Scientist: The target is subunit F of a V-type ATP synthase from a Methanomicrobiales archaeon: MKMAVLGDEDLVWGMMLAGIRKARITKGPDDTREALNEWLRSPEIGVILLAGYAADQVRPFLSTVRKSRRLYPLIIEIRDESRRESNQSDPVGSERMGGTHGEGSHG

The starting antibody Fv is: VH: QVQLQQWGAGLLKPSETLSLTCGVYGESVSDYYWSWVRQPPGKRLEWIGEILGEEIKKYHPSLKSRVTISLDMSKNQFSLNLTSVTAADTAVYFCARLPDGDPFYFDPWGQGTLVTVSS VL: DIQMTQSPSFVSASVGDRVTITCRASQGISSYLAWYQQKPGKAPKLVIYAASTLQSGVPSRFSGSGSGTEFTLTISSLQPEDFATYYCQHASGYTSFGQGTKLEIK

Computed backbone of the complex, before any changes:
Amino acid sequence: MKMAVLGDEDLVWGMMLAGIRKARITKGPDDTREALNEWLRSPEIGVILLAGYAADQVRPFLSTVRKSRRLYPLIIEIRDESRRESNQSDPVGSERMGGTHGEGSHG
Amino acid sequence: QVQLQQWGAGLLKPSETLSLTCGVYGESVSDYYWSWVRQPPGKRLEWIGEILGEEIKKYHPSLKSRVTISLDMSKNQFSLNLTSVTAADTAVYFCARLPDGDPFYFDPWGQGTLVTVSS
Amino acid sequence: DIQMTQSPSFVSASVGDRVTITCRASQGISSYLAWYQQKPGKAPKLVIYAASTLQSGVPSRFSGSGSGTEFTLTISSLQPEDFATYYCQHASGYTSFGQGTKLEIK
């Protein structure tokens, strides 16, 4: 059972250096849906690491997967700390989910 | 126990749109991938496409331009539309479920619907 | 596209015979292969999935083996209800079916 990663260049390259061989830099919401659709039908993939911002762009897709009875692949959303603003605290103290603040030099 | 019952018009003229519906009994249509598969007379089974909820669809590349698979949550049904039919689209059409945990084989199947496109 | 080729196309056999049907994939598909039994006028019925796992309710005389590109379905002692057409199906990427093997009574 293998891991895959989908997100921005920094996340993807970091995870490839950590040994993940299934990796894709997403070019936008349509590209994210296309990659997820491919990997949902790839039985060798047990875990998908998905950048939080990309997850935010495809919430209906992810909700569809979560409402289904499917056990695999597990989609884990990865928060990018670089997207949080350095001068702001988390205003609601919530757990990390895609779309929360982060100090980011890229958008 | 899941049961699939299918219906739709079985006799078409060239250029018409094939429209079939599959009713899902015993499970929610949102729970699984649902597929359409067809079998031309005396030939092998051909996968047409699949749907998971309203957001996730995949079609065989040879049919992608003509096929739409849709899901109706309120009626617990899914459907097949195939536009611009020709005699080559004459086949028995089956709906089928891809079970949980193993998304790549079909169980159960609907009873099948023969669709004949006249010449 | 991964093409599935079955052999033989026809088997003529008697009740009690051991029958082996082969399915070859044009590319490696690991163990993501299923076998179906289809009788005339009926929908296919799943027999084996994941190359070798017997579906619930299927008699133990059915078995499957193989991985990669070559797979077999074996019926160890043929029964009258086993005369049918058998299809293999790969389940990696876009799915497709073999052309079928018709098992006829001798």

Where does it sit?

Colleague: Across target helices bearing N37, R41, P60, F61 and T64, and loops bearing P43, R69 and R70. Heavy E50 forms a salt bridge with R41, and heavy D100 with R69. Structures and binding effects here are predictions from modelled interfaces, not measurements. Numbering is sequential along each chain, and residues without a heavy or light label are the target's.

Scientist: What happens with heavy Y33->F + G53->T + I56->V?

Colleague: Predicted affinity is much lower. In the parent, our best design so far, heavy Y33 lies against R41 and R70, heavy G53 grazes T64, and heavy I56 rests on F61 and T64. The variant has no reliable pose, so the cause is unclear.

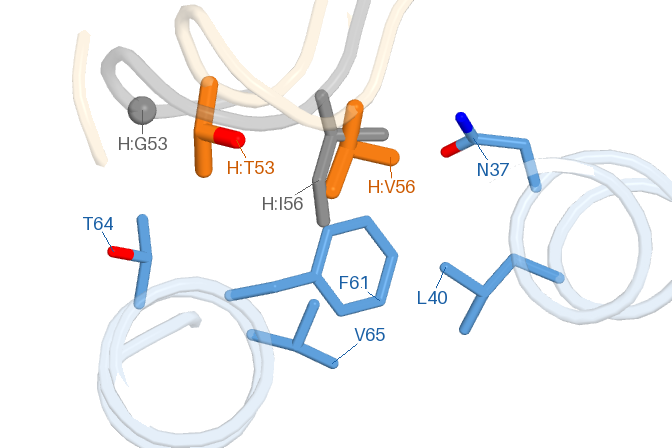
Heavy I56->V and G53->T near F61 and T64, with old side chains gray, new ones orange and target residues blue. Throughout, dashed lines are the polar contacts of just the one model drawn; a bond that most other predictions lack is treated as absent in the text.

Scientist: How about heavy E50->I + E55->I + I56->V?

Colleague: This also gives much lower predicted affinity, with no dependable placement. Heavy E55 in CDR-H2 normally touches P60, while heavy E50 pairs with R41. Isoleucine cannot balance arginine's charge, a plausible cost, though the edits aren't separated.

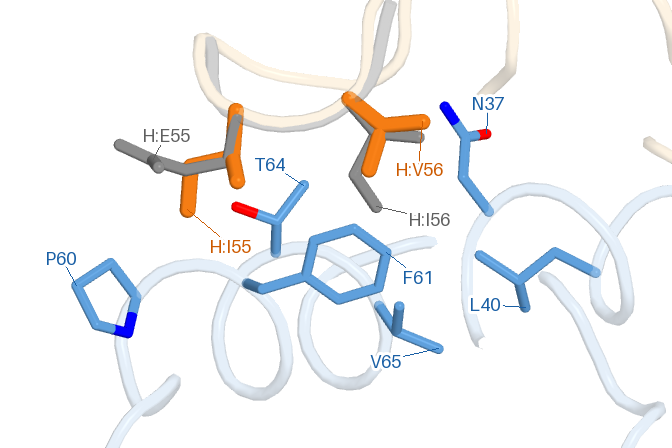
Heavy I56->V and E55->I, laid onto the parent's pose, near P60, F61 and T64.

Scientist: And heavy D31->S + L52->F + light T95->N?

Colleague: Predicted affinity is lower. Heavy F52 presses on T64, K67 and S68, and light N95 hydrogen-bonds to R41, where the old residues made only glancing contact. But heavy S31 in CDR-H1 loses the aspartate's packing and backbone hydrogen bond with R69, which may outweigh those gains.

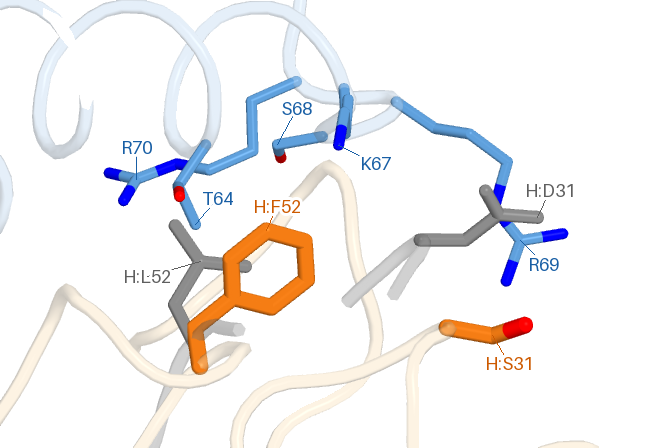
Heavy L52->F and D31->S near T64, K67, S68 and R69.

Scientist: What does heavy V29->I + S30->D + F104->N do?

Colleague: It leaves predicted affinity about level, so the parent stays. Heavy 29 makes no steady contact either way, and heavy 30 still skims K67 and S68. In CDR-H3, heavy N104 gives up the ring's contact with P43 but hydrogen-bonds to R41, perhaps an even trade.

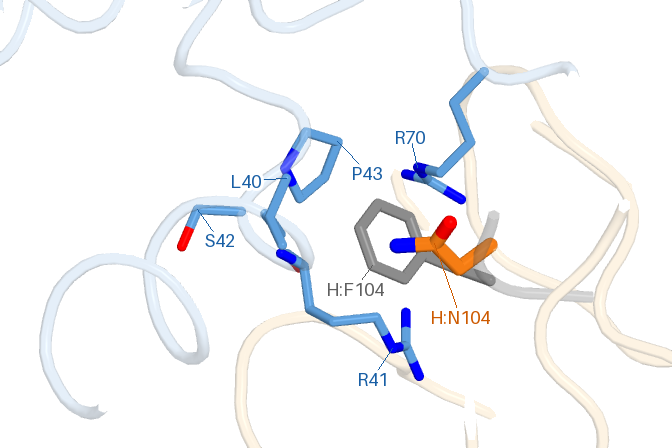
Heavy F104->N near R41 and P43.

Scientist: Next is heavy I56->V + D100->P + light Y32->R.

Colleague: Predicted affinity is far lower, and no trustworthy pose emerges. Proline cannot keep heavy D100's salt bridge to R69, and arginine replaces the CDR-L1 ring that rests on P43. Either could matter.

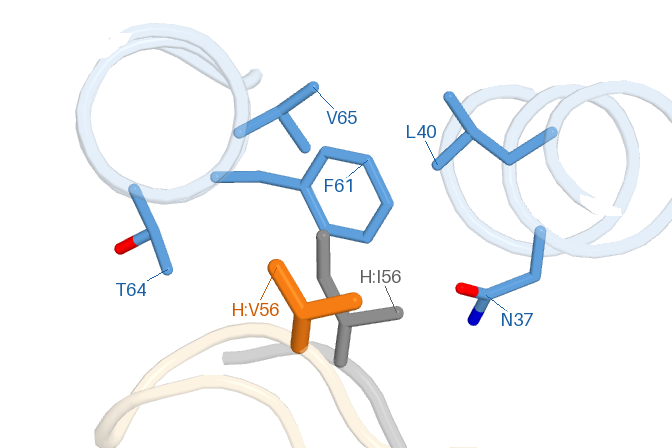
Heavy I56->V near F61, T64 and V65.

Scientist: What about heavy D102->N alone?

Colleague: Predicted affinity is higher, making this the new parent. Neither side chain at this CDR-H3 position holds a steady target contact. Heavy K58 no longer sits close to the like-charged R41, but the contacts don't really explain the gain.

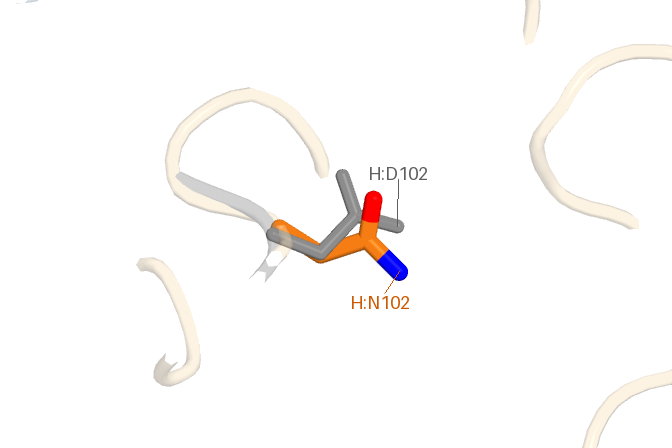
Heavy D102->N, with no target residue close enough to draw.

Scientist: Then heavy Y32->W + I56->V + K58->Y?

Colleague: Predicted affinity is higher, and all three carry forward. Heavy Y32 only brushes R69 in the parent, whereas tryptophan spreads over S68, R69 and R70. Heavy Y58 packs against N37 and R41, which the lysine merely skirted. Aromatic faces suit arginine's flat charged group, so both edits may help. Heavy V56 keeps F61 and T64 but leaves L40, so valine there is tolerable in this company. Heavy E27 also gains a salt bridge to R69, as heavy D31 lets go of it.

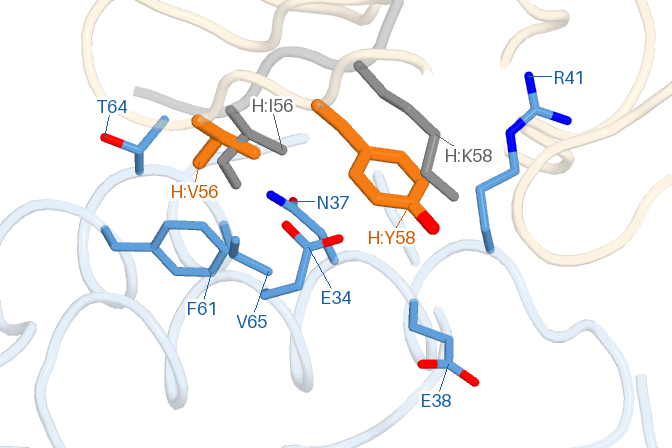
Heavy I56->V and K58->Y near N37, R41, F61 and T64.

Scientist: How does heavy L98->P + light A91->Q + G93->P fare?

Colleague: With higher predicted affinity, it becomes the parent. In CDR-L3, light A91 hardly reached R41, but glutamine hydrogen-bonds to both its side chain and its backbone. Light P93 retains a hydrogen bond to R41 through the backbone and adds packing on E38. Heavy P98 loses a faint touch on R41, and heavy D31 re-engages R69, now with a salt bridge. Surrounding R41 more fully may help, but no edit is isolated.

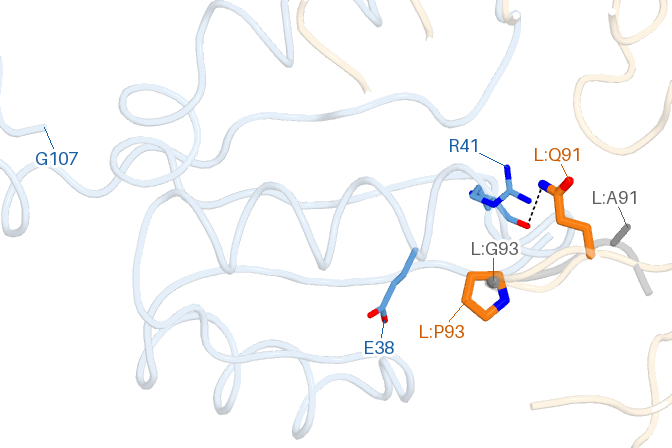
Light G93->P and A91->Q near E38 and R41.

Scientist: What follows from heavy L52->S?

Colleague: Much lower predicted affinity. The CDR-H2 leucine nestles against T64, V65 and S68, and with serine no convincing pose remains. Since this is a lone edit, it suggests that the patch needs nonpolar bulk.

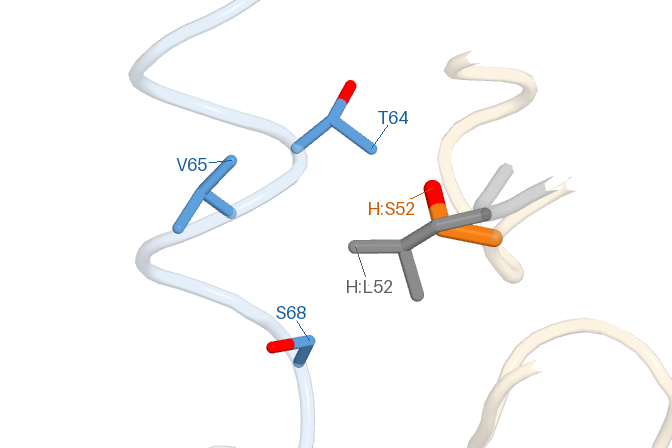
Heavy L52->S, laid onto the parent's pose, near T64, V65 and S68.

Scientist: And heavy E55->D?

Colleague: Predicted affinity is about the same, and the parent stands. The shorter acid still touches P60, so the extra reach seems unnecessary.

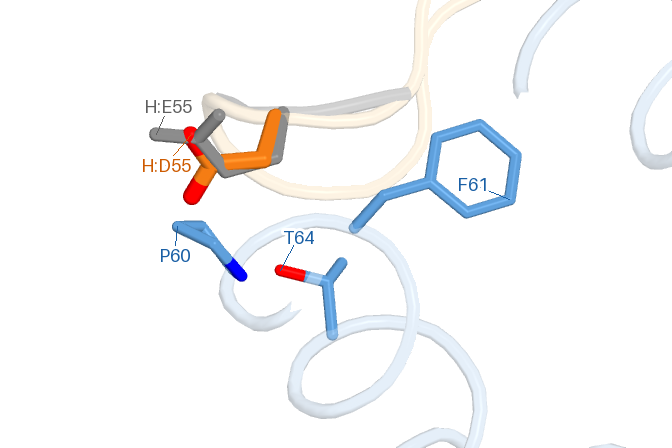
Heavy E55->D near P60, F61 and T64.

Scientist: What about light Y32->E?

Colleague: There is little change in predicted affinity, and the edit isn't kept. Tyrosine lies on P43 and E44, glutamate only on P43. Apparently this position doesn't require a ring.

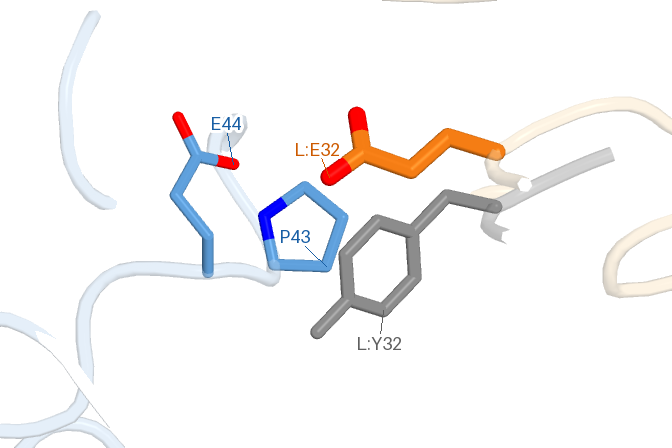
Light Y32->E near P43 and E44.

Scientist: How does light S92->Y compare?

Colleague: Its predicted affinity roughly matches the parent's, so serine stays. Tyrosine swaps a hydrogen bond to S42 for one to E38 and packs along E38, R41 and S42. The larger contact surface brings no evident benefit.

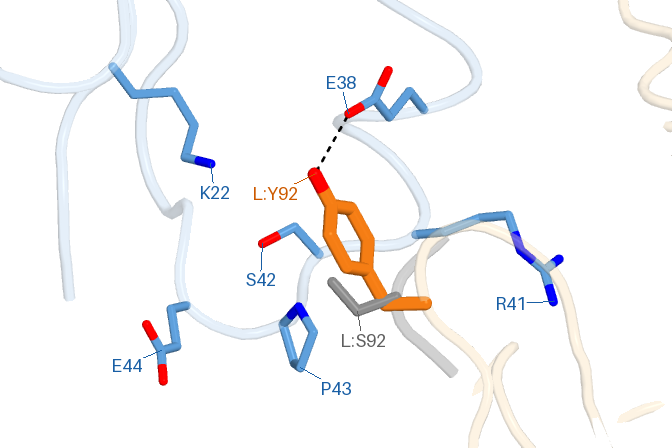
Light S92->Y near E38, R41 and S42.

Scientist: And heavy D31->Y?

Colleague: Predicted affinity is essentially unchanged, and we keep the parent. The backbone hydrogen bond to R69 survives, while the packing and salt bridge go, as does heavy D100's bridge. The backbone bond may matter more than charge here, which would also fit its loss in the serine round.

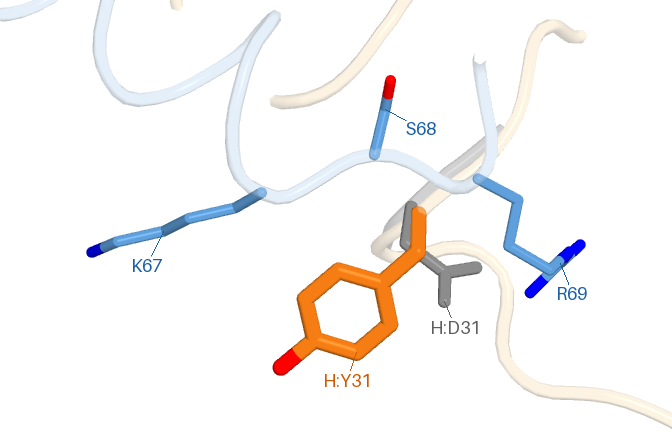
Heavy D31->Y near K67, S68 and R69.

Scientist: What comes of heavy Y33->G + L52->V + Y58->N?

Colleague: Predicted affinity is far lower. Glycine removes heavy Y33's packing and hydrogen bond with R70, and heavy V52 scarcely reaches T64 and S68. Heavy N58 still contacts N37 and R41. The first two losses look likelier causes, and the valine's poor reach agrees with the serine result at heavy 52.

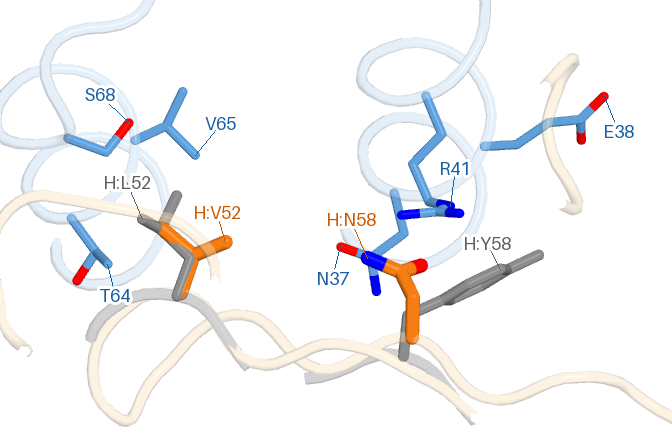
Heavy Y58->N and L52->V near N37, R41, T64 and S68.

Scientist: How about heavy W32->Y + D100->E + light S92->K?

Colleague: The result is much lower predicted affinity. Heavy E100 preserves the bridge to R69, and light K92 trades the S42 hydrogen bond for a bridge to E44. However, heavy Y32 covers R69 without reaching R70, and heavy D31 loses its backbone bond to R69. A looser hold on that loop may be responsible.

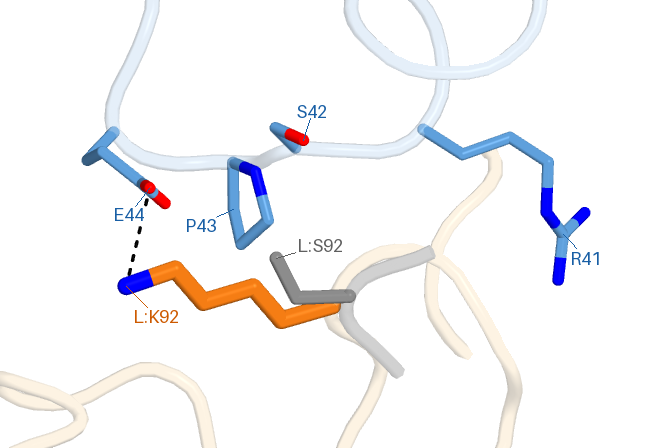
Light S92->K near S42, P43 and E44.

Scientist: And heavy W32->R + V56->L + light P93->G?

Colleague: Predicted affinity is much lower here too. Heavy R32 has no lasting contact, perhaps repelled by R69 and R70, where tryptophan packed, and heavy D31 loses R69. Heavy L56 keeps F61 but exchanges T64 for N37. Light G93 keeps a backbone bond to R41 and gives up E38. The blame can't be divided.

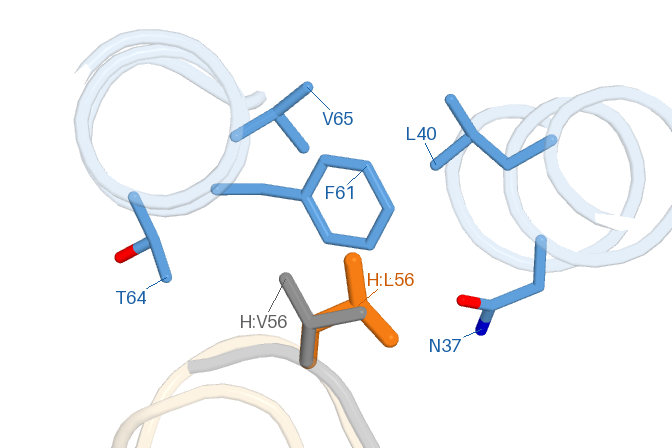
Heavy V56->L near N37, F61 and T64.

Scientist: Which design comes out best overall?

Colleague: The one carrying heavy Y32->W + I56->V + K58->Y + L98->P + D102->N + light A91->Q + G93->P. Its modelled interface is confident, and its predicted affinity is much higher than the start's: VH: QVQLQQWGAGLLKPSETLSLTCGVYGESVSDWYWSWVRQPPGKRLEWIGEILGEEVKYYHPSLKSRVTISLDMSKNQFSLNLTSVTAADTAVYFCARPPDGNPFYFDPWGQGTLVTVSS VL: DIQMTQSPSFVSASVGDRVTITCRASQGISSYLAWYQQKPGKAPKLVIYAASTLQSGVPSRFSGSGSGTEFTLTISSLQPEDFATYYCQHQSPYTSFGQGTKLEIK

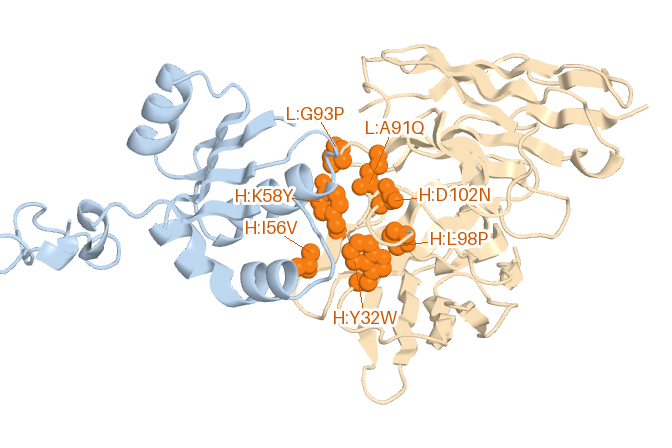
The final complex, with the target pale blue, the binder pale orange and changed side chains as orange spheres.

Scientist: So what does this target want from a binder?

Colleague: The predictions favor enclosing its arginines and covering its helical patch. Around R41, that means an acid at heavy 50, an aromatic at heavy 58, and hydrogen bonds from light Q91 and the backbone of light P93. At R69 and R70, they favor heavy W32 and Y33 plus heavy 31's backbone bond, with acids nearby. These preferences come largely from grouped edits. The clearest single-edit evidence supports leucine over serine at heavy 52, against T64, V65 and S68, and neutral asparagine over aspartate at heavy 102. Heavy V56 suffices beside F61, while heavy 31 and 55 and light 32 and 92 each tolerate a substitution.

Avoid shrinking heavy 52, and be wary of stripping the rings from heavy 32 or 33 or placing positive charge beside the arginines. Extra contacts alone don't ensure higher predicted affinity.